# Nanobody variants against mouse pregnancy-specific glycoprotein 22

The target was the Ig-like V-type domain of mouse pregnancy-specific glycoprotein 22.

Target sequence: PVPPHAAEGERVLLQVHNLPEDVQTFLWYKGVYSTQSFKITEYSIVTESLINGYAHSGREILFINGSLLLQDVTEKDSGFYTLVTIDSNVKVETAHVQVNV

Starting nanobody, numbered sequentially along the chain: EVQLVESGGGLVQPGGSLRLSCAASGFTSSIKTMGWFRQAPGQEREFVALILLRTGFTDYSDSAKGRFTISRDNAKNTVYLQMNSLKPEDTGVYFCAAANGDMVSDSPSFYDYWGQGTQVTVSS

A model of the two together, with the target as the first chain:
Amino acid sequence: PVPPHAAEGERVLLQVHNLPEDVQTFLWYKGVYSTQSFKITEYSIVTESLINGYAHSGREILFINGSLLLQDVTEKDSGFYTLVTIDSNVKVETAHVQVNV
Amino acid sequence: EVQLVESGGGLVQPGGSLRLSCAASGFTSSIKTMGWFRQAPGQEREFVALILLRTGFTDYSDSAKGRFTISRDNAKNTVYLQMNSLKPEDTGVYFCAAANGDMVSDSPSFYDYWGQGTQVTVSS
């Protein structure tokens, strides 16, 4: 993905371009690691359940294509974000996005 | 169960305006997303606009951007579609849709509940 660039108070879209067509679960993390303490949000298409993690700020909007919109960004939002996807064959993909505020 | 009832459709001249309403009733606390789709004869149902009820975030199809506005009432159980600068290609049946998922999606399969539709005809 192309790193987004945003000014404070604006919004930034973390786009993912290579999402599998049969994806079933999206997980977004703050940082380069996919540990529980860094989880922002998780959505299961199958169960239609959204689970917000410890890193969730309330300013996040998840798109069905896996993209994550951050609203009202500040310099604290700068850094890497990690998307983990799981498809119908339990194939796990990982992508990293860098945000500059 | 959630029921959606559309109103406000009709016949209008090109360049005119219409305001559609969608009232949700029943178990509405489960609804997180509401939106509008349209269908012309012989065509697939086409995404028009959505609103996420938690945040007020809105998104539009390319054909709706700049001309249509989705909004909601304070109780979040009625949404509106203000359609301006209407064109003959906007003609069709407009459906209100609602979803339990709190997510941006232009796919009809994402939406769990549908209204019966209201006819919009743009013709001189």
């Amino acid at each position: 993905p192309v790193p987004p660039h945003a000014a404070e108070g604006e919004r930034v879209l973390l786009q993912v371009h290579n999402l599998p067509e049969d994806v079933q679960t999206f997980l977004w993390y703050k940082g380069v690691y996919s540990t529980q303490s860094f989880k922002i949000t998780e959505y299961s298409i199958v169960t239609e359940s959204l689970i917000n993690g410890y890193a969730h700020s309330g300013r996040e909007i998840l798109f069905i294509n896996g993209s994550l919109l951050l609203q009202d960004v500040t310099e604290k939002d700068s850094g890497f974000y990690t998307l983990v996807t799981i498809d119908s064959n339990v194939k796990v993909e990982t992508a990293h996005v860098q945000v500059n505020v | 169960e959630v029921q959606l009832v559309e109103s406000g459709g009709g016949l209008v001249q090109p360049g005119g305006s219409l305001r559609l309403s969608c009232a949700a009733s029943g178990f509405t606390s489960s609804i997180k997303t509401m939106g509008w789709f349209r269908q012309a004869p012989g065509q697939e149902r086409e995404f028009v606009a959505l609103i996420l009820l938690r945040t007020g975030f809105t998104d539009y199809s390319d054909s709706a951007k700049g001309r249509f506005t989705i909004s909601r009432d304070n109780a979040k159980n009625t949404v509106y579609l203000q359609m301006n600068s209407l064109k003959p290609e906007d003609t069709g049946v407009y459906f209100c849709a609602a979803a339990n998922g709190d997510m941006v999606s232009d796919s009809p399969s994402f939406y769990d509940y549908w209204g019966q539709g209201t006819q919009v005809t743009v013709s001189s």

All structures and binding effects described here were computed and would need experiments to confirm them.

## 1. Positions 57 and 112

The first variant changed binder phenylalanine 57 to leucine and aspartate 112 to lysine. Phe57, in CDR2, had rested on target Ile61, Phe63 and Leu69, while Asp112, in CDR3, lay near the like-charged target Glu48. The calculation was essentially indifferent, and the starting nanobody remained the parent sequence.

Leu57 reached only Ile61, which binder Thr55 now also packed against, and Lys112 found no stable partner. Relief of charge repulsion may have offset the lost hydrophobic contact.

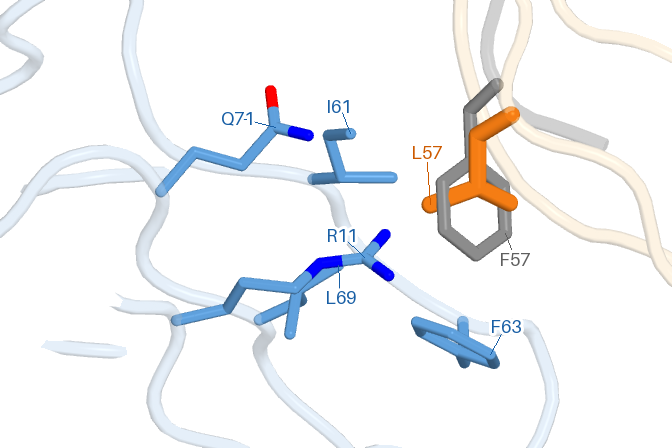
Phenylalanine 57 to leucine, with the old side chain gray, the new one orange, and target residues including Ile61, Phe63 and Leu69 blue. Here and below, any dashes link polar atoms that lie close in one sampled model; the text goes by what most predictions agree on, which may be fewer bonds.

## 2. Positions 52 and 54

In CDR2, leucine 52 to tyrosine was paired with arginine 54 to alanine. Leu52 had touched target Ile61, and Arg54 had hydrogen-bonded to the backbone of target Glu60. The calculation disfavored the pair.

No reliable binding geometry emerged. Either the bulk of tyrosine or the missing hydrogen bond could have been responsible.

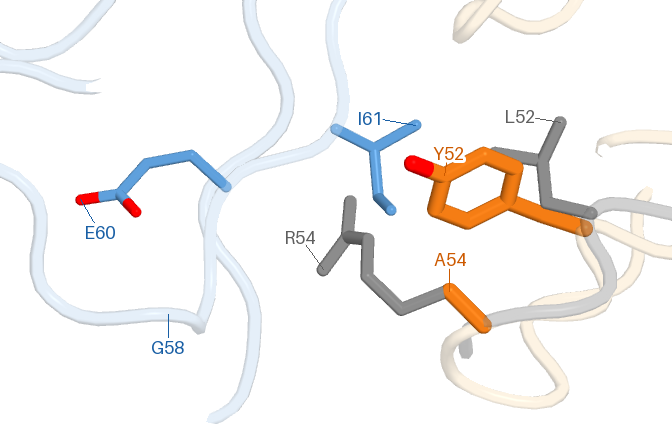
Arginine 54 to alanine and leucine 52 to tyrosine, beside target Gly58, Glu60 and Ile61.

## 3. Positions 57 and 102

Binder phenylalanine 57 was mutated to glutamine and aspartate 102 to phenylalanine. Phe57 had covered target Ile61, Phe63 and Leu69, whereas Asp102 only grazed target Leu50. This variant was strongly disfavored.

The binder could not be placed with confidence. A polar amide was probably a poor match for the hydrophobic patch, although the new ring at 102 may also have cost something.

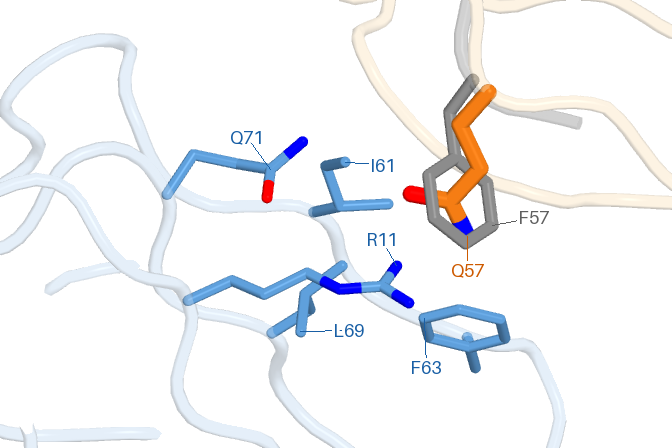
Phenylalanine 57 to glutamine, with target Ile61, Phe63 and Leu69.

## 4. Positions 101 and 103

CDR3 received glycine 101 to tyrosine and methionine 103 to tyrosine. Gly101 had lacked a steady partner, but Met103 had nestled among target Tyr43, Leu62, Phe63 and Ile64. The calculation disfavored the result by a wide margin.

The modelled complex was too uncertain to reveal contacts. The rigid rings may have crowded a surface that accommodated flexible methionine.

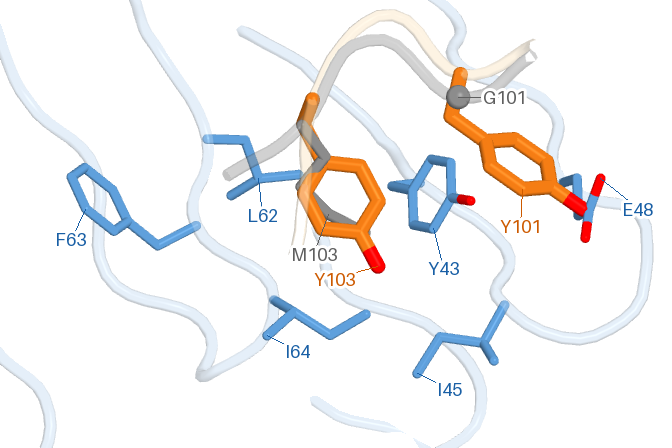
Methionine 103 to tyrosine and glycine 101 to tyrosine, overlaid on the parent pose near target Tyr43, Leu62 and Ile64.

## 5. Positions 52, 55 and 104

This variant combined leucine 52 to valine, threonine 55 to isoleucine and valine 104 to leucine. Binder Leu52 and, marginally, Thr55 had met target Ile61. Binder Val104 had leaned on target Phe63 and formed backbone-to-backbone hydrogen bonds with Leu62 and Ile64. The combination was heavily disfavored.

No dependable pose was found. Beta-branched valine suits an extended backbone, so leucine at 104 might have disturbed the pairing, but that mutation was not tested alone.

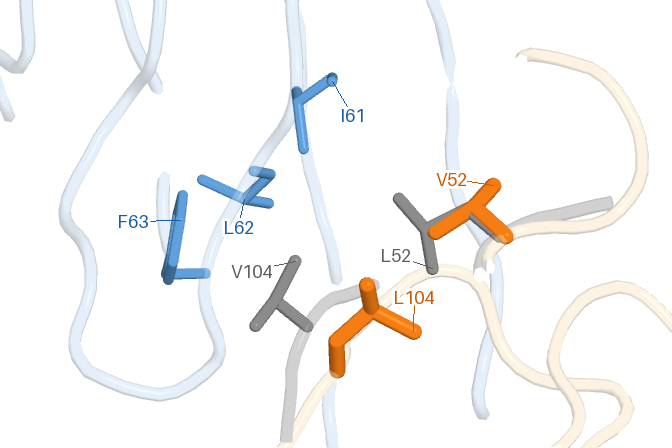
Valine 104 to leucine and leucine 52 to valine, overlaid on the parent pose with target Ile61, Leu62 and Phe63.

## 6. Positions 55 and 100

Binder threonine 55 was changed to valine and asparagine 100 to arginine. Thr55 had just brushed target Ile61, and Asn100 had made no lasting contact. The calculation favored this variant, which became the parent sequence.

Val55 packed against Ile61, plausibly because a methyl group suited that neighbor better than a hydroxyl. Arg100 had no steady partner in this model, though binder Asp112 no longer sat close to target Glu48. Either mutation could have supplied the gain.

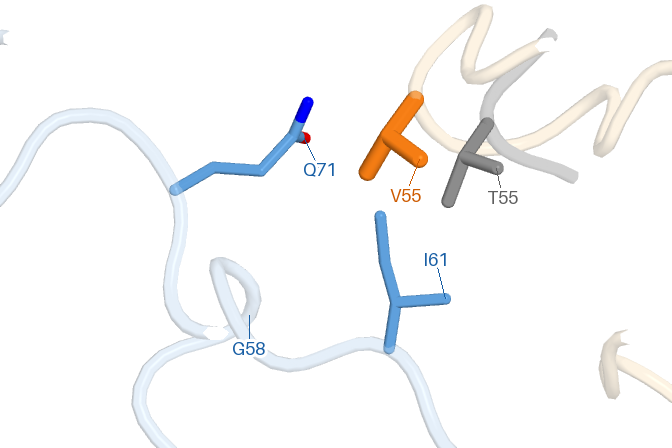
Threonine 55 to valine, near target Gly58, Ile61 and Gln71.

## 7. Positions 52, 55 and 57

Within CDR2, leucine 52 went to glycine, valine 55 to isoleucine and phenylalanine 57 to leucine. All had contacted target Ile61, with Phe57 extending to Phe63 and Leu69. The variant was strongly disfavored.

Its placement was unresolved. Because Leu57 had been tolerated in variant 1, suspicion fell more on removal of the Leu52 side chain or on Ile55, also present in variant 5.

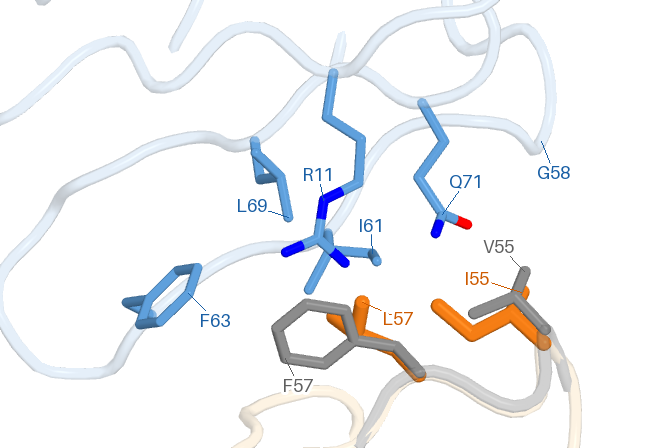
Valine 55 to isoleucine and phenylalanine 57 to leucine, overlaid on the parent pose with target Ile61, Phe63 and Leu69.

## 8. Positions 54, 55 and 103

The binder mutations were arginine 54 to serine, valine 55 to arginine and methionine 103 to leucine. Arg54 had hydrogen-bonded to the target backbone at Gly58 and Glu60, and Val55 had touched target Ile61. Met103 had met target Tyr43, Leu62, Phe63 and Ile64. Favored by the calculation, this set was carried forward.

Ser54 made no stable contact, but Arg55 both bonded to the Glu60 backbone and lay against Ile61. Its hydrocarbon stem and polar tip apparently let one residue do both jobs. Leu103 kept methionine's partners except Phe63, which binder Phe57 also lost. Binder Phe110 gained contact with Ile64, and binder Asp112 again approached target Glu48.

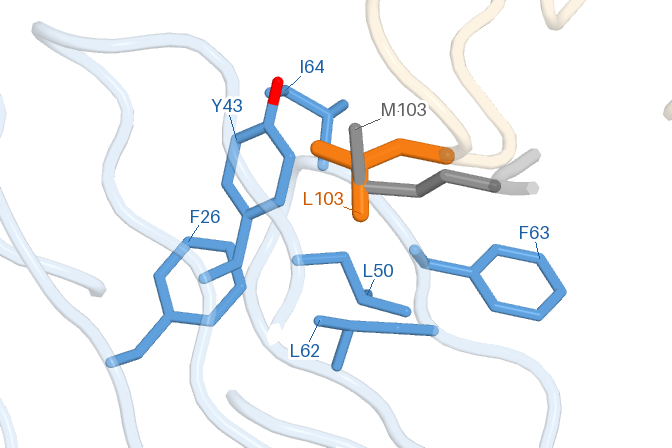
Methionine 103 to leucine, among target Tyr43, Leu62, Phe63 and Ile64.

## 9. Positions 101 and 103

In CDR3, glycine 101 was mutated to asparagine and leucine 103 back to methionine. Gly101 had skimmed target Tyr43, while Leu103 sat against Tyr43, Leu62 and Ile64. The variant was favored and replaced the parent sequence.

Asn101 hydrogen-bonded to the backbone of target Glu48 and packed against Leu50. Met103 had the same partners as leucine, and binder Phe110 eased away from Ile64. The new asparagine contacts offered the likelier explanation, although methionine may have contributed.

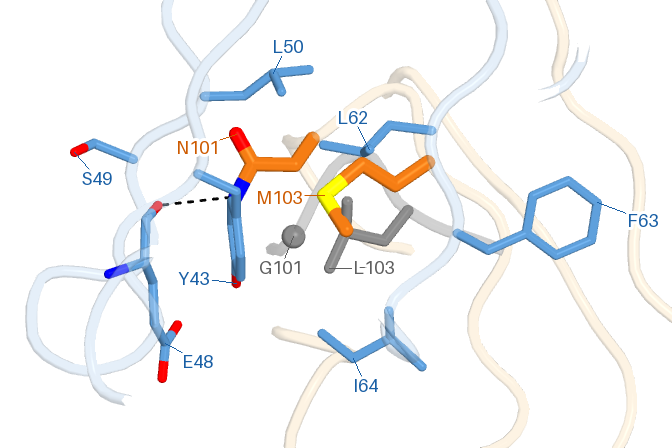
Leucine 103 to methionine and glycine 101 to asparagine, with target Tyr43, Glu48, Leu50 and Ile64.

## 10. Positions 100 and 105

Binder arginine 100 was changed to threonine and serine 105 to phenylalanine. In the current parent, Arg100 formed a salt bridge with target Glu48, and Ser105 touched target Ile64. The calculation disfavored the change.

Phe105 reached target Tyr43 as well as Ile64, and binder Phe110 returned to Ile64, but Thr100 had no steady partner. The extra packing apparently failed to repay the lost salt bridge.

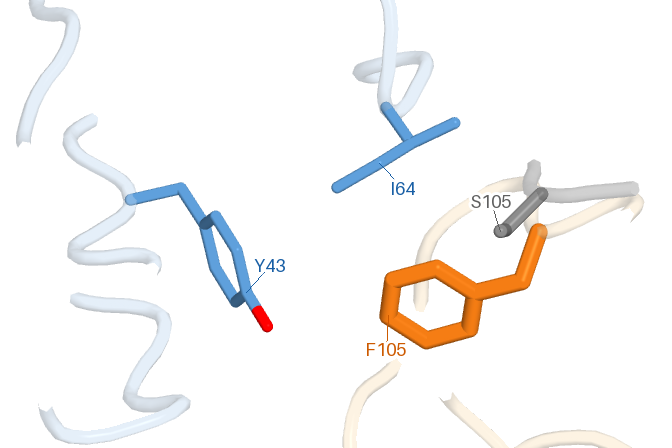
Serine 105 to phenylalanine, beside target Tyr43 and Ile64.

## 11. Positions 101 and 105

Asparagine 101 to methionine accompanied serine 105 to tryptophan. Binder Asn101 had engaged the target's Glu48 backbone and Leu50, and binder Ser105 had met target Ile64. This pair was disfavored by a large margin.

Met101 lay against target Tyr43 instead, and Trp105 still reached only Ile64. Binder Phe57 regained target Phe63, and binder Asp112 moved clear of Glu48. Losing asparagine's hydrogen bond, or accommodating tryptophan, probably outweighed those benefits.

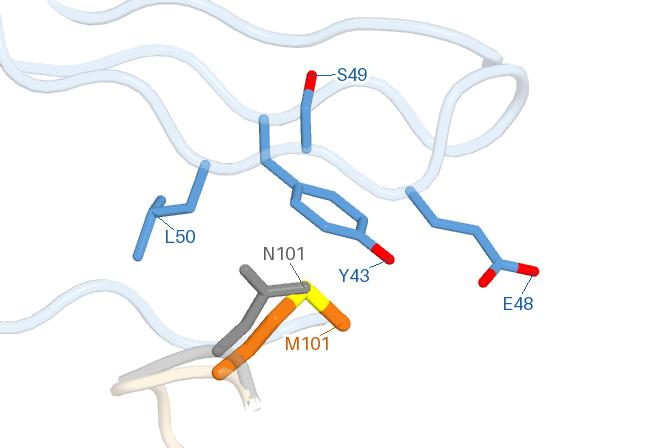
Asparagine 101 to methionine, with target Tyr43, Glu48, Ser49 and Leu50.

## 12. Positions 55 and 102

Binder arginine 55 was mutated to glutamine and aspartate 102 to phenylalanine. Arg55 had held the target's Glu60 backbone and Ile61, while Asp102 scarcely reached target Leu50. The calculation strongly disfavored this variant.

Gln55 hydrogen-bonded to target Gln71 instead, Phe102 settled on Ile61, and binder Phe57 picked up target Phe63. These contacts may have been poor substitutes for arginine's, but Phe102, shared with variant 3, was also suspect.

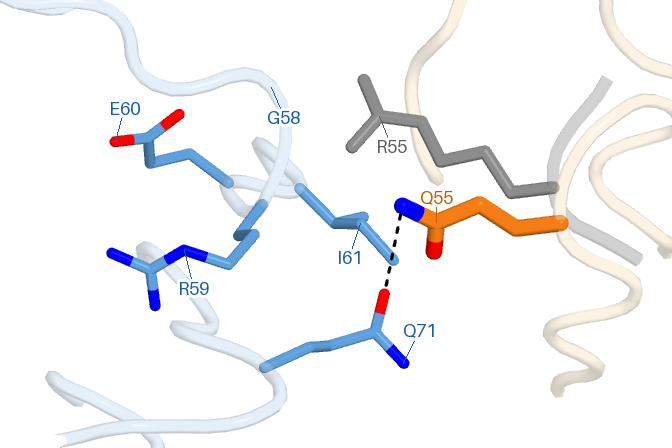
Arginine 55 to glutamine, near target Glu60, Ile61 and Gln71.

## 13. Positions 55, 103 and 110

This binder carried arginine 55 to threonine, methionine 103 to leucine and phenylalanine 110 to leucine. Arg55 had engaged target Glu60 and Ile61, and Met103 had rested on target Tyr43, Leu62 and Ile64. Phe110 had only grazed Tyr43 and Ile64. Together the mutations were heavily disfavored.

Leu103 and binder Phe57 both added target Phe63, and Leu110 met target Glu48 and Ile64. However, Thr55 hardly reached target Gly58 and Ile61, and binder Asn101 lost its bond to Glu48. Hydrogen bonds to the target backbone seemed to matter more than added packing.

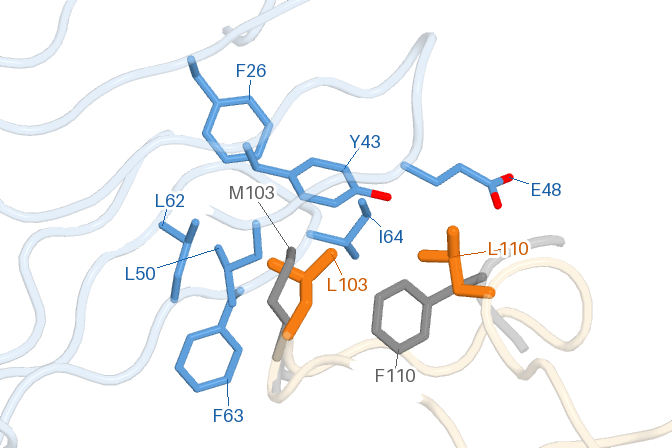
Methionine 103 to leucine and phenylalanine 110 to leucine, with target Tyr43, Glu48, Phe63 and Ile64.

## 14. Positions 52, 55 and 100

Binder leucine 52 went to phenylalanine, arginine 55 to glycine and arginine 100 to isoleucine. Leu52 and Arg55 had shared target Ile61, Arg55 had bonded to target Glu60, and Arg100 had paired with target Glu48. The calculation disfavored the set sharply.

No trustworthy arrangement was obtained. Removing both arginines plausibly deprived CDR2 and CDR3 of polar anchors at once.

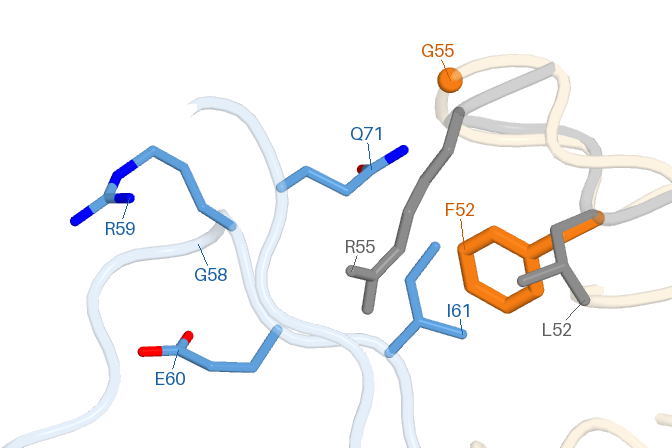
Arginine 55 to glycine and leucine 52 to phenylalanine, overlaid on the parent pose near target Glu60 and Ile61.

## 15. Positions 103 and 109

CDR3 received methionine 103 to aspartate and serine 109 to arginine. Met103 had lain among target Tyr43, Leu62 and Ile64, and Ser109 had brushed target Glu48. The variant was strongly disfavored.

The binder adopted a different pose. Asp103 touched target Thr94 and hydrogen-bonded to His96, while Arg109 bonded to the backbone of target Val90 and packed against Val90 and Val92. The cost of burying a carboxylate in the original hydrophobic patch probably drove the move.

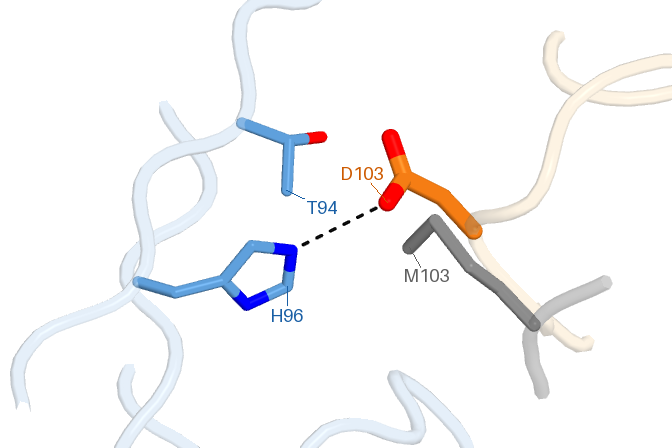
Methionine 103 to aspartate, with the parent binder overlaid on the new pose beside target Thr94 and His96.

## 16. Positions 55, 102 and 104

The binder mutations were arginine 55 to tyrosine, aspartate 102 to isoleucine and valine 104 to glycine. Arg55 had contacted target Glu60 and Ile61, and Asp102 had skimmed target Leu50. Val104 had paired with the target backbone at Leu62 and Ile64 and touched Phe63. By a wide margin, the calculation disfavored them.

The binding mode was left uncertain. Glycine may have loosened the backbone pairing, and tyrosine may have failed to replace arginine's hydrogen bond.

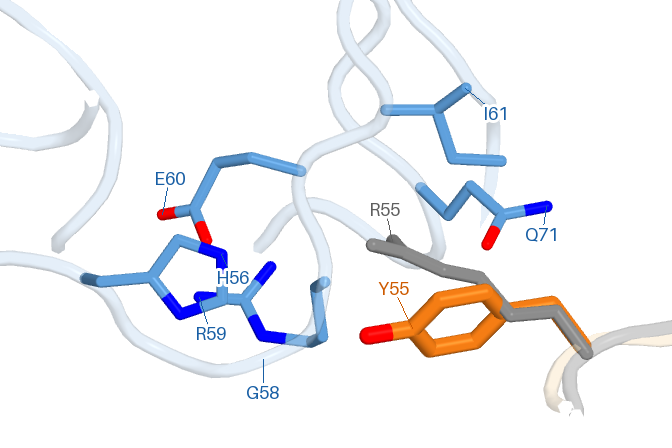
Arginine 55 to tyrosine, overlaid on the parent pose near target Glu60, Ile61 and Gln71.

## What the predictions favored

Variant 9 was the best design, strongly favored over the start by the calculation, although its predicted interface was only moderately confident. It carried arginine 54 to serine, threonine 55 to arginine, asparagine 100 to arginine and glycine 101 to asparagine.

Final sequence: EVQLVESGGGLVQPGGSLRLSCAASGFTSSIKTMGWFRQAPGQEREFVALILLSRGFTDYSDSAKGRFTISRDNAKNTVYLQMNSLKPEDTGVYFCAAARNDMVSDSPSFYDYWGQGTQVTVSS

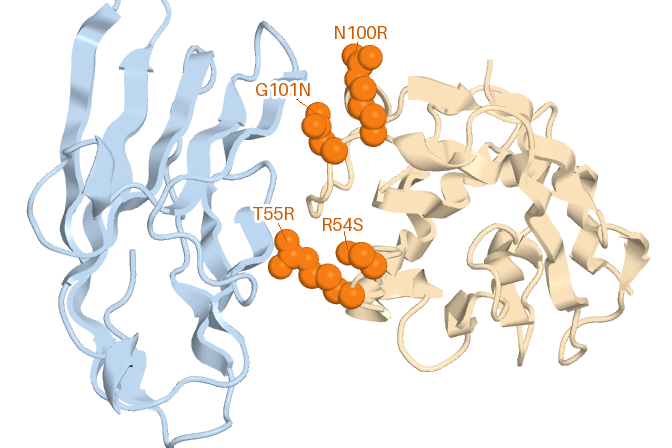
The final complex, with the target pale blue, the binder pale orange and side chains that differ from the start as orange spheres.

The predictions favored a binder that covered the target's hydrophobic stretch from Ile61 to Ile64. In CDR2, nonpolar Leu52 and Phe57 lay on target Ile61, with Phe57 extending to target Leu69. In CDR3, Val104 paired backbones with the target, flexible and nonpolar Met103 met target Tyr43, Leu62 and Ile64, and small Ser105 sufficed beside Ile64.

Polar anchors were favored around this core: binder Arg55 at the target's Glu60 backbone, and binder Arg100 and Asn101 at the side chain and backbone, respectively, of target Glu48. Binder Asp112 remained near Glu48, and the variant reversing its charge brought no net gain.

Because mutations came in groups, these preferences remained inferences. The predictions argued against a negative charge at binder position 103, large aromatics at 105, hydrophobic replacements for Asp102, and the tested substitutions of Leu52 and Val104. They also repeatedly disfavored giving up a polar anchor for more hydrophobic contact.